Mutating an antibody Fv against a Cellulomonas protein

The target is the transcobalamin-like C-terminal domain-containing protein of Cellulomonas sp. KH9.

Target sequence: MSVHLRSDGDLSALEVLEKSGIDYAVQGEGANAFVTGVAGYAPADDEFWALYVDGVASTVGAGSVSVEVGATIEWRLEAIE

Starting Fv (heavy chain H: and light chain L:, each numbered sequentially): VH: QVQLVQSGAEVKKPGSSVKVSCKASGGKYRLFVYSWVRQAPGQGLEWMGWIITYFGNKNYAQKFQGRVIITADESSNTAYMELNSLKSEDTAVYYCAKTRLIRGFIPIGGGGGNKLIWGQGTMVTVSS VL: DIVLTQTPLSLPVSLGDQASISCRSSQSVLDSDGDNLLHWYLQKPGQSPKLLIYKASNRASGVPDRFSGSGSGTDFTLKISRVEAEDLGVYFCSQHDDEAPFTFGAGTKLELK

Predicted structure:
């Protein structure tokens, strides 16, 4: 399961998600926010919402990932193992 | 089974710092939560904070905000808890614990991996 | 912060007795899905704590059915129908949600008379 978004400004990946109108859930705030739901889906025990920017997996939280105009942002449901 | 092995006991002077390590072995999780909990002699459990691996998100208990630094090194599967400006009341056994990431950071049952895994504890003694 | 108050702090028993331990929270521990985020741990002497009951009433894997949890909102109870020697130790309730820090009750020592 994946959700694709495009940035139309100098935004964090979290801000793009917040402005998308897609139902989302987070734990924490700002740079320390952890996304716990995308498109109304909270992951099962062995899953998480991974973040990709232009096909590259992010190893920092969405609030700390800056994206350029036109960047492709993908939230991908992945196994934790 | 994932096992958590912590660094050895330490004796520290007031005003110094301690850094306790917690190495995970026997598991292949890209993402999970380390929590740090301490227990003063004869006292109950006190949560200090957590870190989510992979993304590096963290949360510190308000009591320890500004004194505690929790980090993780993915290449070594090791989490660290550093406590600064030590006082005699910081004398305690320090535990790391691992959970799978589920809403609220505690296993909610349902899977075979809903068990909270604890390290063996690290005694830190702060004496003047 | 949410305060968890356990009673009693010490519970002397004979083997085979029923035991009942109370945990009261200063605020509701219901999450947005209606789950009670209140859990019970047992710490035996010289050991790390072990999870017994999660979300108020669900037994963790391998926990005998003589352990049961009940309650909702702010008032919670752990019951042991027939105490065995391996049940002796200190019982803690704990709470957390996706935004609040973890807190623990002060503990209830289950010990022989």
């Amino acid at each position: 399961m994946s959700v694709h978004l495009r940035s139309d400004g100098d935004l964090s990946a979290l801000e793009v998600l917040e402005k998308s109108g897609i139902d989302y859930a987070v734990q924490g705030e700002g740079a320390n926010a952890f996304v716990t739901g995308v498109a109304g889906y909270a992951p099962a025990d062995d899953e998480f919402w991974a973040l990709y920017v232009d096909g590259v997996a992010s190893t920092v939280g969405a609030g700390s990932v800056s994206v350029e105009v036109g960047a492709t942002i993908e939230w991908r449901l992945e196994a934790i193992e | 089974q994932v096992q958590l092995v912590q660094s050895g006991a330490e004796v520290k002077k007031p005003g110094s710092s301690v850094k306790v390590s917690c190495k995970a072995s026997g598991g292949k999780y890209r993402l999970f939560v380390y929590s740090w909990v301490r227990q003063a002699p004869g006292q109950g459990l006190e949560w200090m904070g957590w870190i989510i691996t992979y993304f590096g998100n963290k949360n510190y208990a308000q009591k320890f905000q500004g004194r505690v630094i929790i980090t993780a090194d993915e290449s070594s599967n090791t989490a660290y808890m550093e406590l600064n400006s030590l006082k005699s009341e910081d004398t305690a056994v320090y535990y790391c614990a691992k959970t799978r990431l589920i809403r609220g950071f505690i296993p909610i049952g349902g899977g075979g991996g809903n068990k909270l895994i604890w390290g063996q504890g690290t005694m830190v003694t702060v004496s003047s | 912060d949410i305060v968890l108050t356990q009673t009693p702090l010490s519970l002397p028993v004979s083997l085979g007795d029923q035991a009942s331990i109370s945990c009261r929270s200063s605020q509701s521990v219901l999450d947005s899905d209606g789950d009670n985020l209140l859990h019970w741990y047992l710490q035996k002497p010289g050991q790390s704590p072990k999870l017994l009951i999660y979300k108020a009433s669900n037994r963790a894997s391998g926990v005998p059915d003589r352990f049961s949890g009940s309650g909702s909102g702010t008032d919670f109870t752990l019951k042991i129908s027939r105490v065995e020697a391996e049940d002796l130790g200190v019982y803690f309730c704990s709470q957390h949600d996706d935004e609040a820090p973890f807190t623990f009750g002060a503990g209830t020592k289950l010990e022989l008379k």

All structures and effects on binding here are computed predictions, not measurements.

1. H:R30 in CDR-H1 packs against target F48, forms a salt bridge with E78 and hydrogen-bonds to the backbone of A79 and I80; H:G109 has no steady contact. Is the H:R30Y, H:G109Q variant predicted to bind more strongly or weakly than the starting design, our first incumbent? Much more weakly, with no reliable pose. Tyrosine cannot supply the salt bridge, a likely cause, though H:G109Q may contribute.

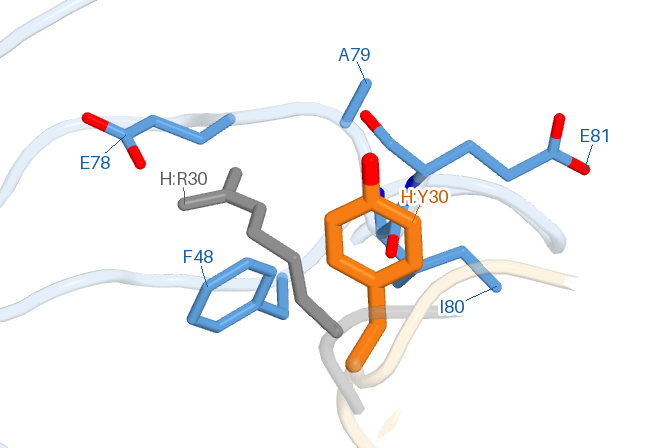
H:R30Y by target F48, E78 and I80, overlaid on the earlier pose, with the old side chain gray, the new one orange and the target blue. Here and below, any dashes link polar atoms that lie close in one sampled model; a bond that most other predictions lack is treated as absent in the text.

2. H:F55 in CDR-H2 nestles against target F34, F48, V60 and G61. Should we expect H:F55W to help or harm binding? It harms it badly, leaving no dependable pose. The larger indole probably overfills this hydrophobic site.

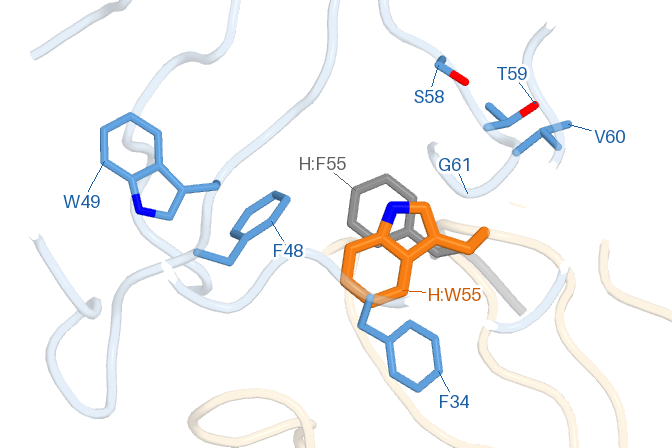
H:F55W among target F34, F48, V60 and G61.

3. H:N57 in CDR-H2 touches target N32 and F34 and hydrogen-bonds to the backbone of N32 and A33. What is the predicted consequence of H:N57V for target engagement? Stronger engagement, making this the incumbent. Valine keeps only the packing on N32, while H:R30 reaches target E81 and H:I106 gains a backbone hydrogen bond to Q27. Perhaps the asparagine's bonds did little to repay the cost of burying a polar group.

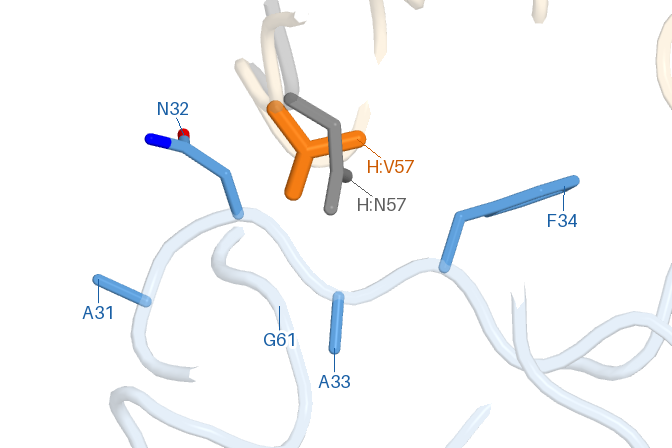
H:N57V beside target N32, A33 and F34.

4. H:L31 in CDR-H1 lies against target F34, F48 and I80, and H:L101 in CDR-H3 against F34. Say we introduce H:L31K and H:L101F: a predicted gain, loss or no real change in binding? A large loss, without a credible pose. A charge among hydrophobic residues is a plausible cause, but the bulkier phenylalanine could also matter.

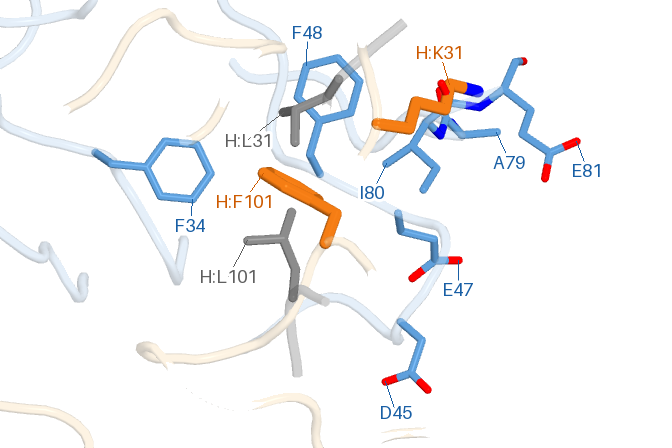
H:L31K and H:L101F near target F34, F48 and I80, overlaid on the earlier pose.

5. H:Y29 in CDR-H1 rests on target I80 and E81, and H:F55 occupies its hydrophobic site. Is the H:Y29E, H:F55H variant modelled as stronger or weaker than the incumbent? Far weaker, and it cannot be placed with confidence. Glutamate may repel target E81, and histidine may be too polar for F34 and F48.

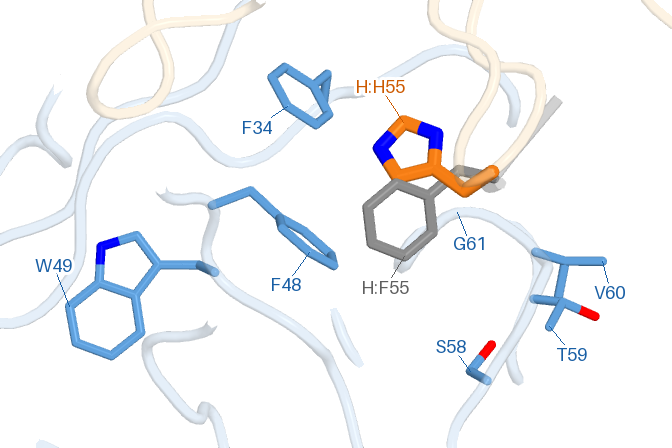
H:F55H by target F34, F48 and V60, overlaid on the earlier pose.

6. H:Y54 in CDR-H2 packs against target F48. Does H:Y54R help or harm predicted binding? It harms it severely, and no trustworthy pose emerges. A flexible, charged side chain seems a poor substitute for a ring against F48, even on an acidic target.

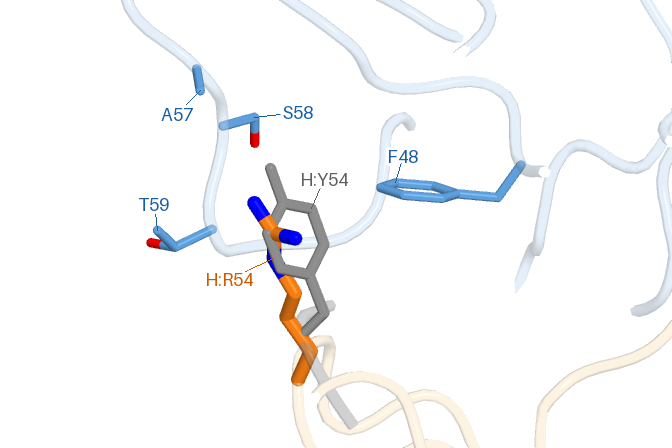
H:Y54R near target F48, S58 and T59.

7. H:L31 touches target F34, F48 and I80, and H:L101 shares F34. What would you predict for engagement with H:L31Y and H:L101I? Probably much weaker engagement, with the pose uncertain. Both remain largely hydrophobic, so shape may be the problem: tyrosine is larger, and isoleucine branches closer to the backbone.

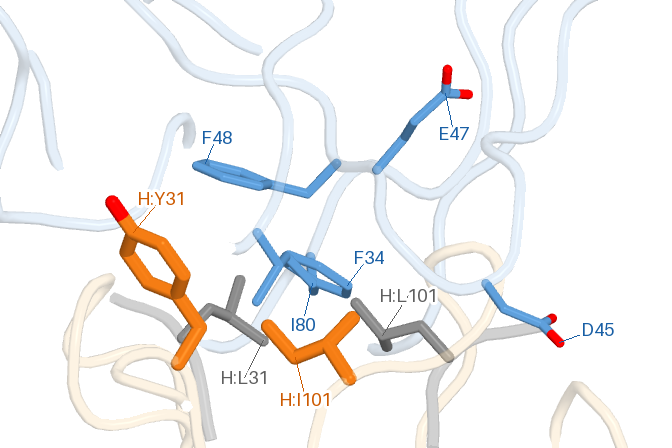
H:L31Y and H:L101I around target F34, F48 and I80.

8. H:Y29 contacts target I80 and E81, while H:G104 in CDR-H3 grazes T36 and P43. Do H:Y29H and H:G104T bring a computed gain, loss or no real change? No real change, so the incumbent stays. Histidine keeps both contacts, suggesting another ring can serve here, and threonine makes no steady contact. H:R100 picks up target I80, while H:I106 loses its bond to Q27.

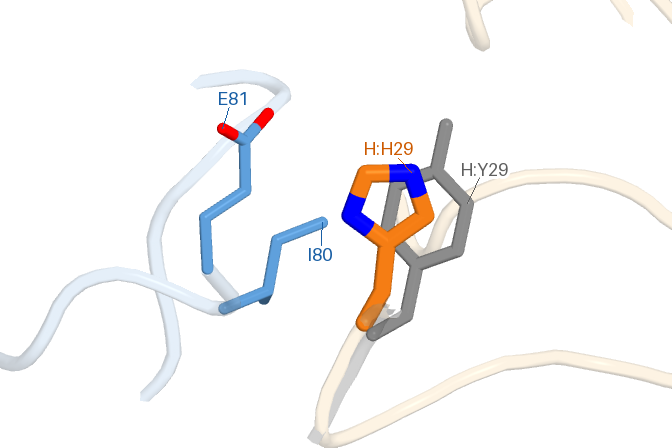
H:Y29H beside target I80 and E81.

9. H:W50 in CDR-H2 has no steady target contact, and H:L101 leans on target F34. Is the H:W50P, H:L101I variant expected to be a stronger or weaker binder? Much weaker, with no convincing pose. Proline may distort the strand supporting CDR-H2, but H:L101I also appeared in trial 7, so the blame cannot be assigned.

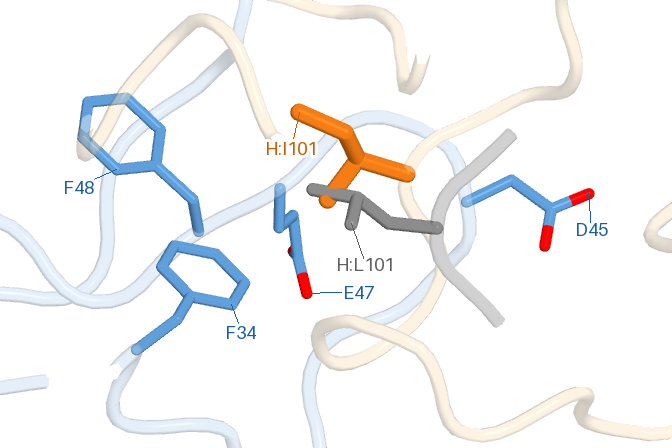
H:L101I near target F34, D45 and E47, overlaid on the earlier pose.

10. L:D98 in CDR-L3 only brushes target Q27. Is L:D98F predicted to help or harm binding? Neither, really, and it is not kept. Phenylalanine finds no lasting partner, and H:R30 loses its contact with target E81. Added hydrophobic surface apparently achieves little with nothing to pack against.

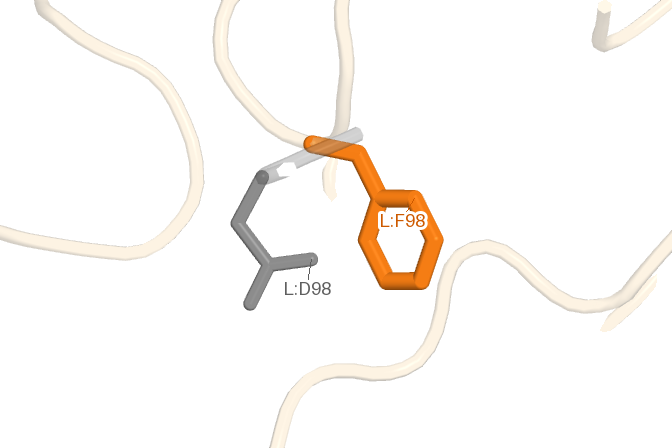
L:D98F, with the old binder overlaid on the new pose and no target residue close enough to draw.

11. H:G104 skims target T36 and P43, and L:E99 in CDR-L3 makes no steady contact. What do H:G104N and L:E99N predict for engagement? Probably stronger engagement, and both enter the incumbent. H:N104 has no steady contact, while L:N99 lightly touches target V26, Q27 and G28. L:D98 gains a backbone hydrogen bond to Q27 as H:I106 loses one. Removing a negative charge near an acidic target may help, though neither mutation is tested alone.

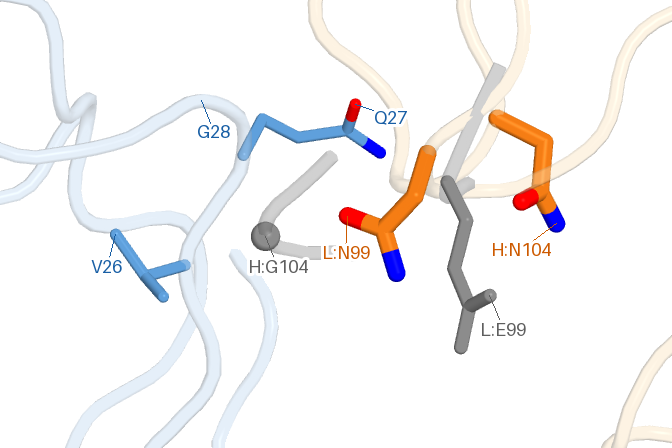
H:G104N and L:E99N with target V26, Q27 and G28, the old binder overlaid on the new pose.

12. H:L101 packs against target F34, and its neighbour H:I102 has no steady contact. Say we make H:L101H and H:I102G: gain, loss or no real change in modelled binding? A gain, and the pair is carried forward. Histidine keeps F34, adds D45 and hydrogen-bonds to the backbone of D45 and E47. Glycine just reaches target T36 and P43, and H:R30 loses its packing on I80. A polar ring seems suited to this border between hydrophobic and polar surface, although glycine's flexibility may share the credit.

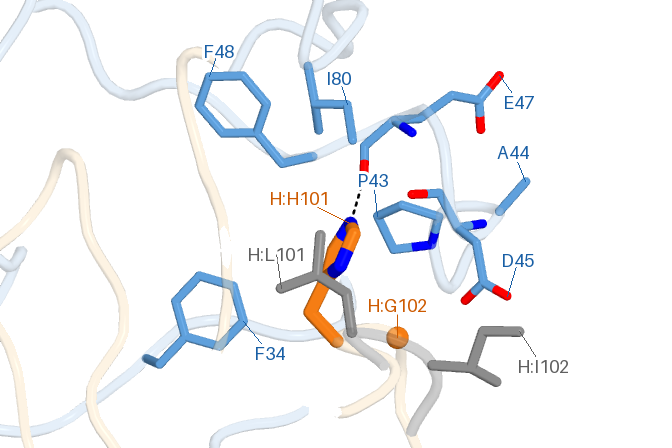
H:L101H and H:I102G by target F34, P43, D45 and E47.

13. H:L31 still contacts target F34, F48 and I80. Is H:L31K alone predicted to bind more strongly or weakly than the incumbent? Far more weakly, with no reliable pose. Lysine is thus enough to cause a loss like that in trial 4, probably because this hydrophobic patch cannot accommodate a charge.

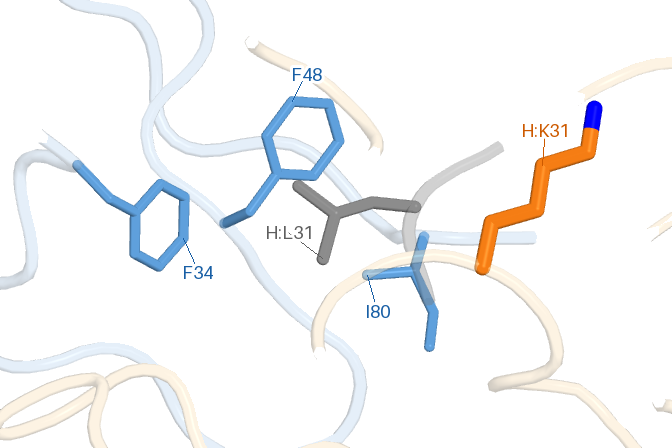
H:L31K among target F34, F48 and I80, overlaid on the earlier pose.

14. H:F55 spans target F34, F48, V60 and G61. Does H:F55V help or harm computed binding? It harms it greatly. Valine retains F34 and F48 and forms a backbone hydrogen bond with V60, but no longer packs on V60 or G61. Despite some new packing elsewhere, H:K58 loses its bond to target N32, and H:R100 and H:H101 lose their salt bridge and packing, respectively, with D45. Valine likely underfills the site and lets the binder shift.

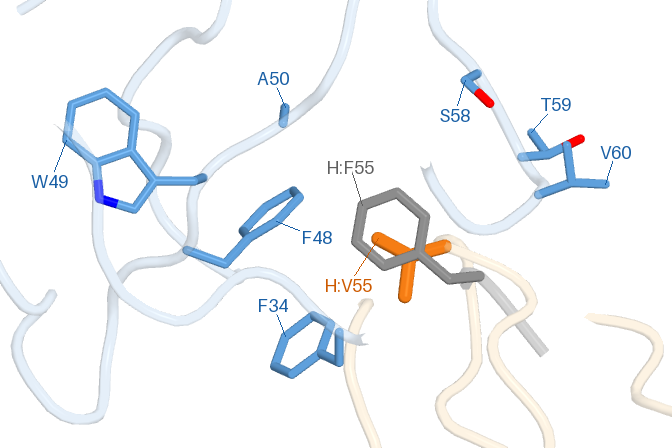
H:F55V near target F34, F48 and V60.

15. H:G56 in CDR-H2 has no steady contact, while H:H101 touches target F34 and D45 and bonds to the backbone of D45 and E47. Predict the consequence of H:G56Q and H:H101R for engagement. Probably much weaker engagement. Glutamine grazes target T59; arginine keeps F34 but hydrogen-bonds to Q27 instead. H:R100 loses its D45 salt bridge and H:L31 its I80 contact, while H:F55 and H:R100 gain contacts with G61 and I80. Arginine may be too long for histidine's place, or CDR-H2 may need its glycine.

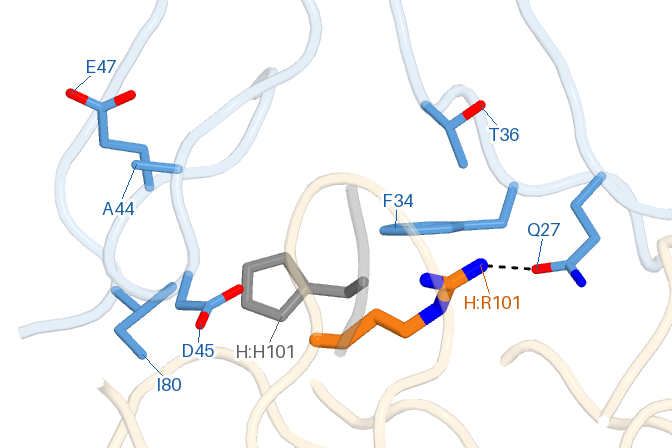
H:H101R with target Q27, F34, D45 and E47.

16. H:F55 holds the same contacts with target F34, F48, V60 and G61 as in trial 2. Say we put H:F55W into the present incumbent: a predicted gain, loss or no real change? A large loss, again without a dependable pose. The intervening mutations apparently make no room for the bigger ring.

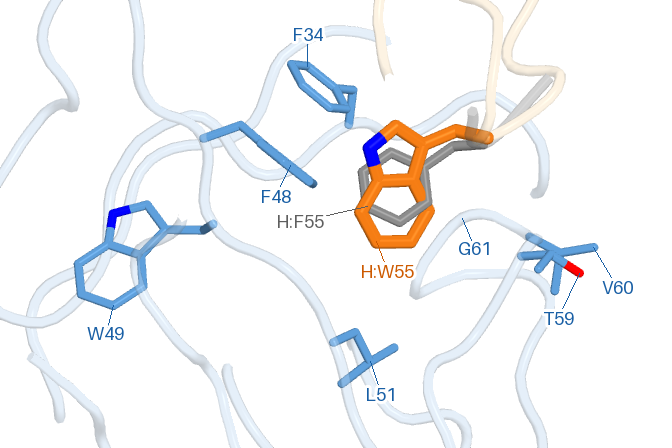
H:F55W beside target F34, F48, V60 and G61.

17. H:L31 touches target F34, F48 and I80, and H:V57 touches N32. Is the H:L31V, H:V57N variant expected to be stronger or weaker than the incumbent? Much weaker. Valine reaches only F48, while asparagine restores its original contacts and H:R30 regains packing on I80. The shorter side chain at H:31 probably leaves a gap, and reversing trial 3 may add to the loss.

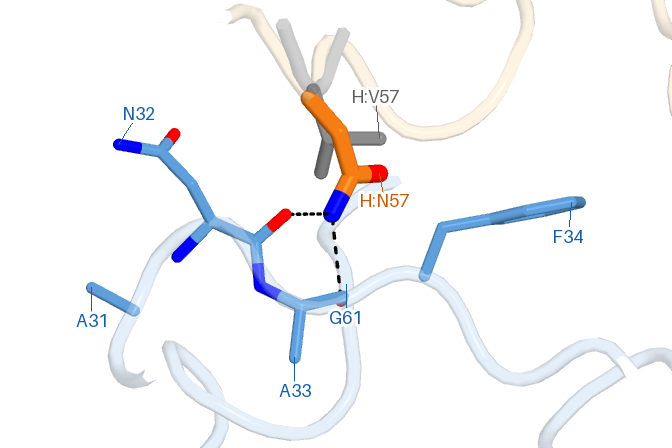
H:V57N next to target N32, A33 and F34.

The best design is the incumbent from trial 12, carrying H:N57V, H:L101H, H:I102G, H:G104N and L:E99N. It has a confidently modelled interface and is predicted to bind far better than the start.

Final sequence: VH: QVQLVQSGAEVKKPGSSVKVSCKASGGKYRLFVYSWVRQAPGQGLEWMGWIITYFGVKNYAQKFQGRVIITADESSNTAYMELNSLKSEDTAVYYCAKTRHGRNFIPIGGGGGNKLIWGQGTMVTVSS VL: DIVLTQTPLSLPVSLGDQASISCRSSQSVLDSDGDNLLHWYLQKPGQSPKLLIYKASNRASGVPDRFSGSGSGTDFTLKISRVEAEDLGVYFCSQHDDNAPFTFGAGTKLELK

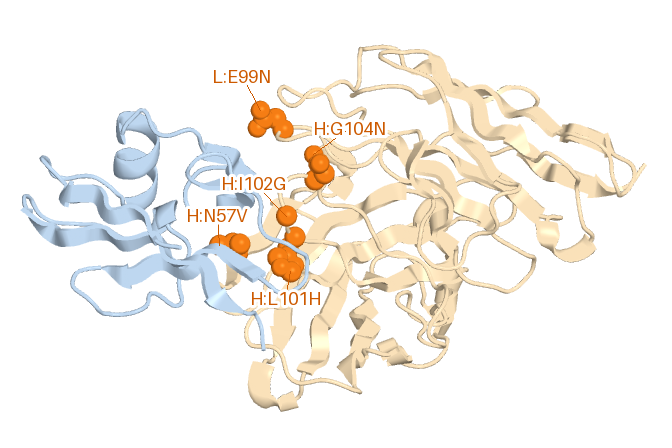
The final complex, with the target pale blue, the binder pale orange and side chains that differ from the start as orange spheres.

The predictions favor closely fitted hydrophobic cover for target F34 and F48: leucine at H:31, tyrosine at H:54 and phenylalanine at H:55, supported by H:I52. Around this core they favor H:R30 paired with target E78, H:R100 paired with D45, and histidine at H:101, alongside glycine at H:102, bonding to the backbone of D45 and E47. Valine is preferred to asparagine at H:57, and either tyrosine or histidine appears to serve at H:29. Target Q27 is met by H:W50, H:F105, L:H96 and L:D97, and a neutral residue at nearby L:99 may help.

The predictions disfavor positive charge at H:31 or H:54 and a larger or smaller side chain at H:55. Less certainly, since these mutations come only in pairs, they argue against resizing H:31, removing the arginine at H:30, or placing an acid at H:29 or a proline at H:50.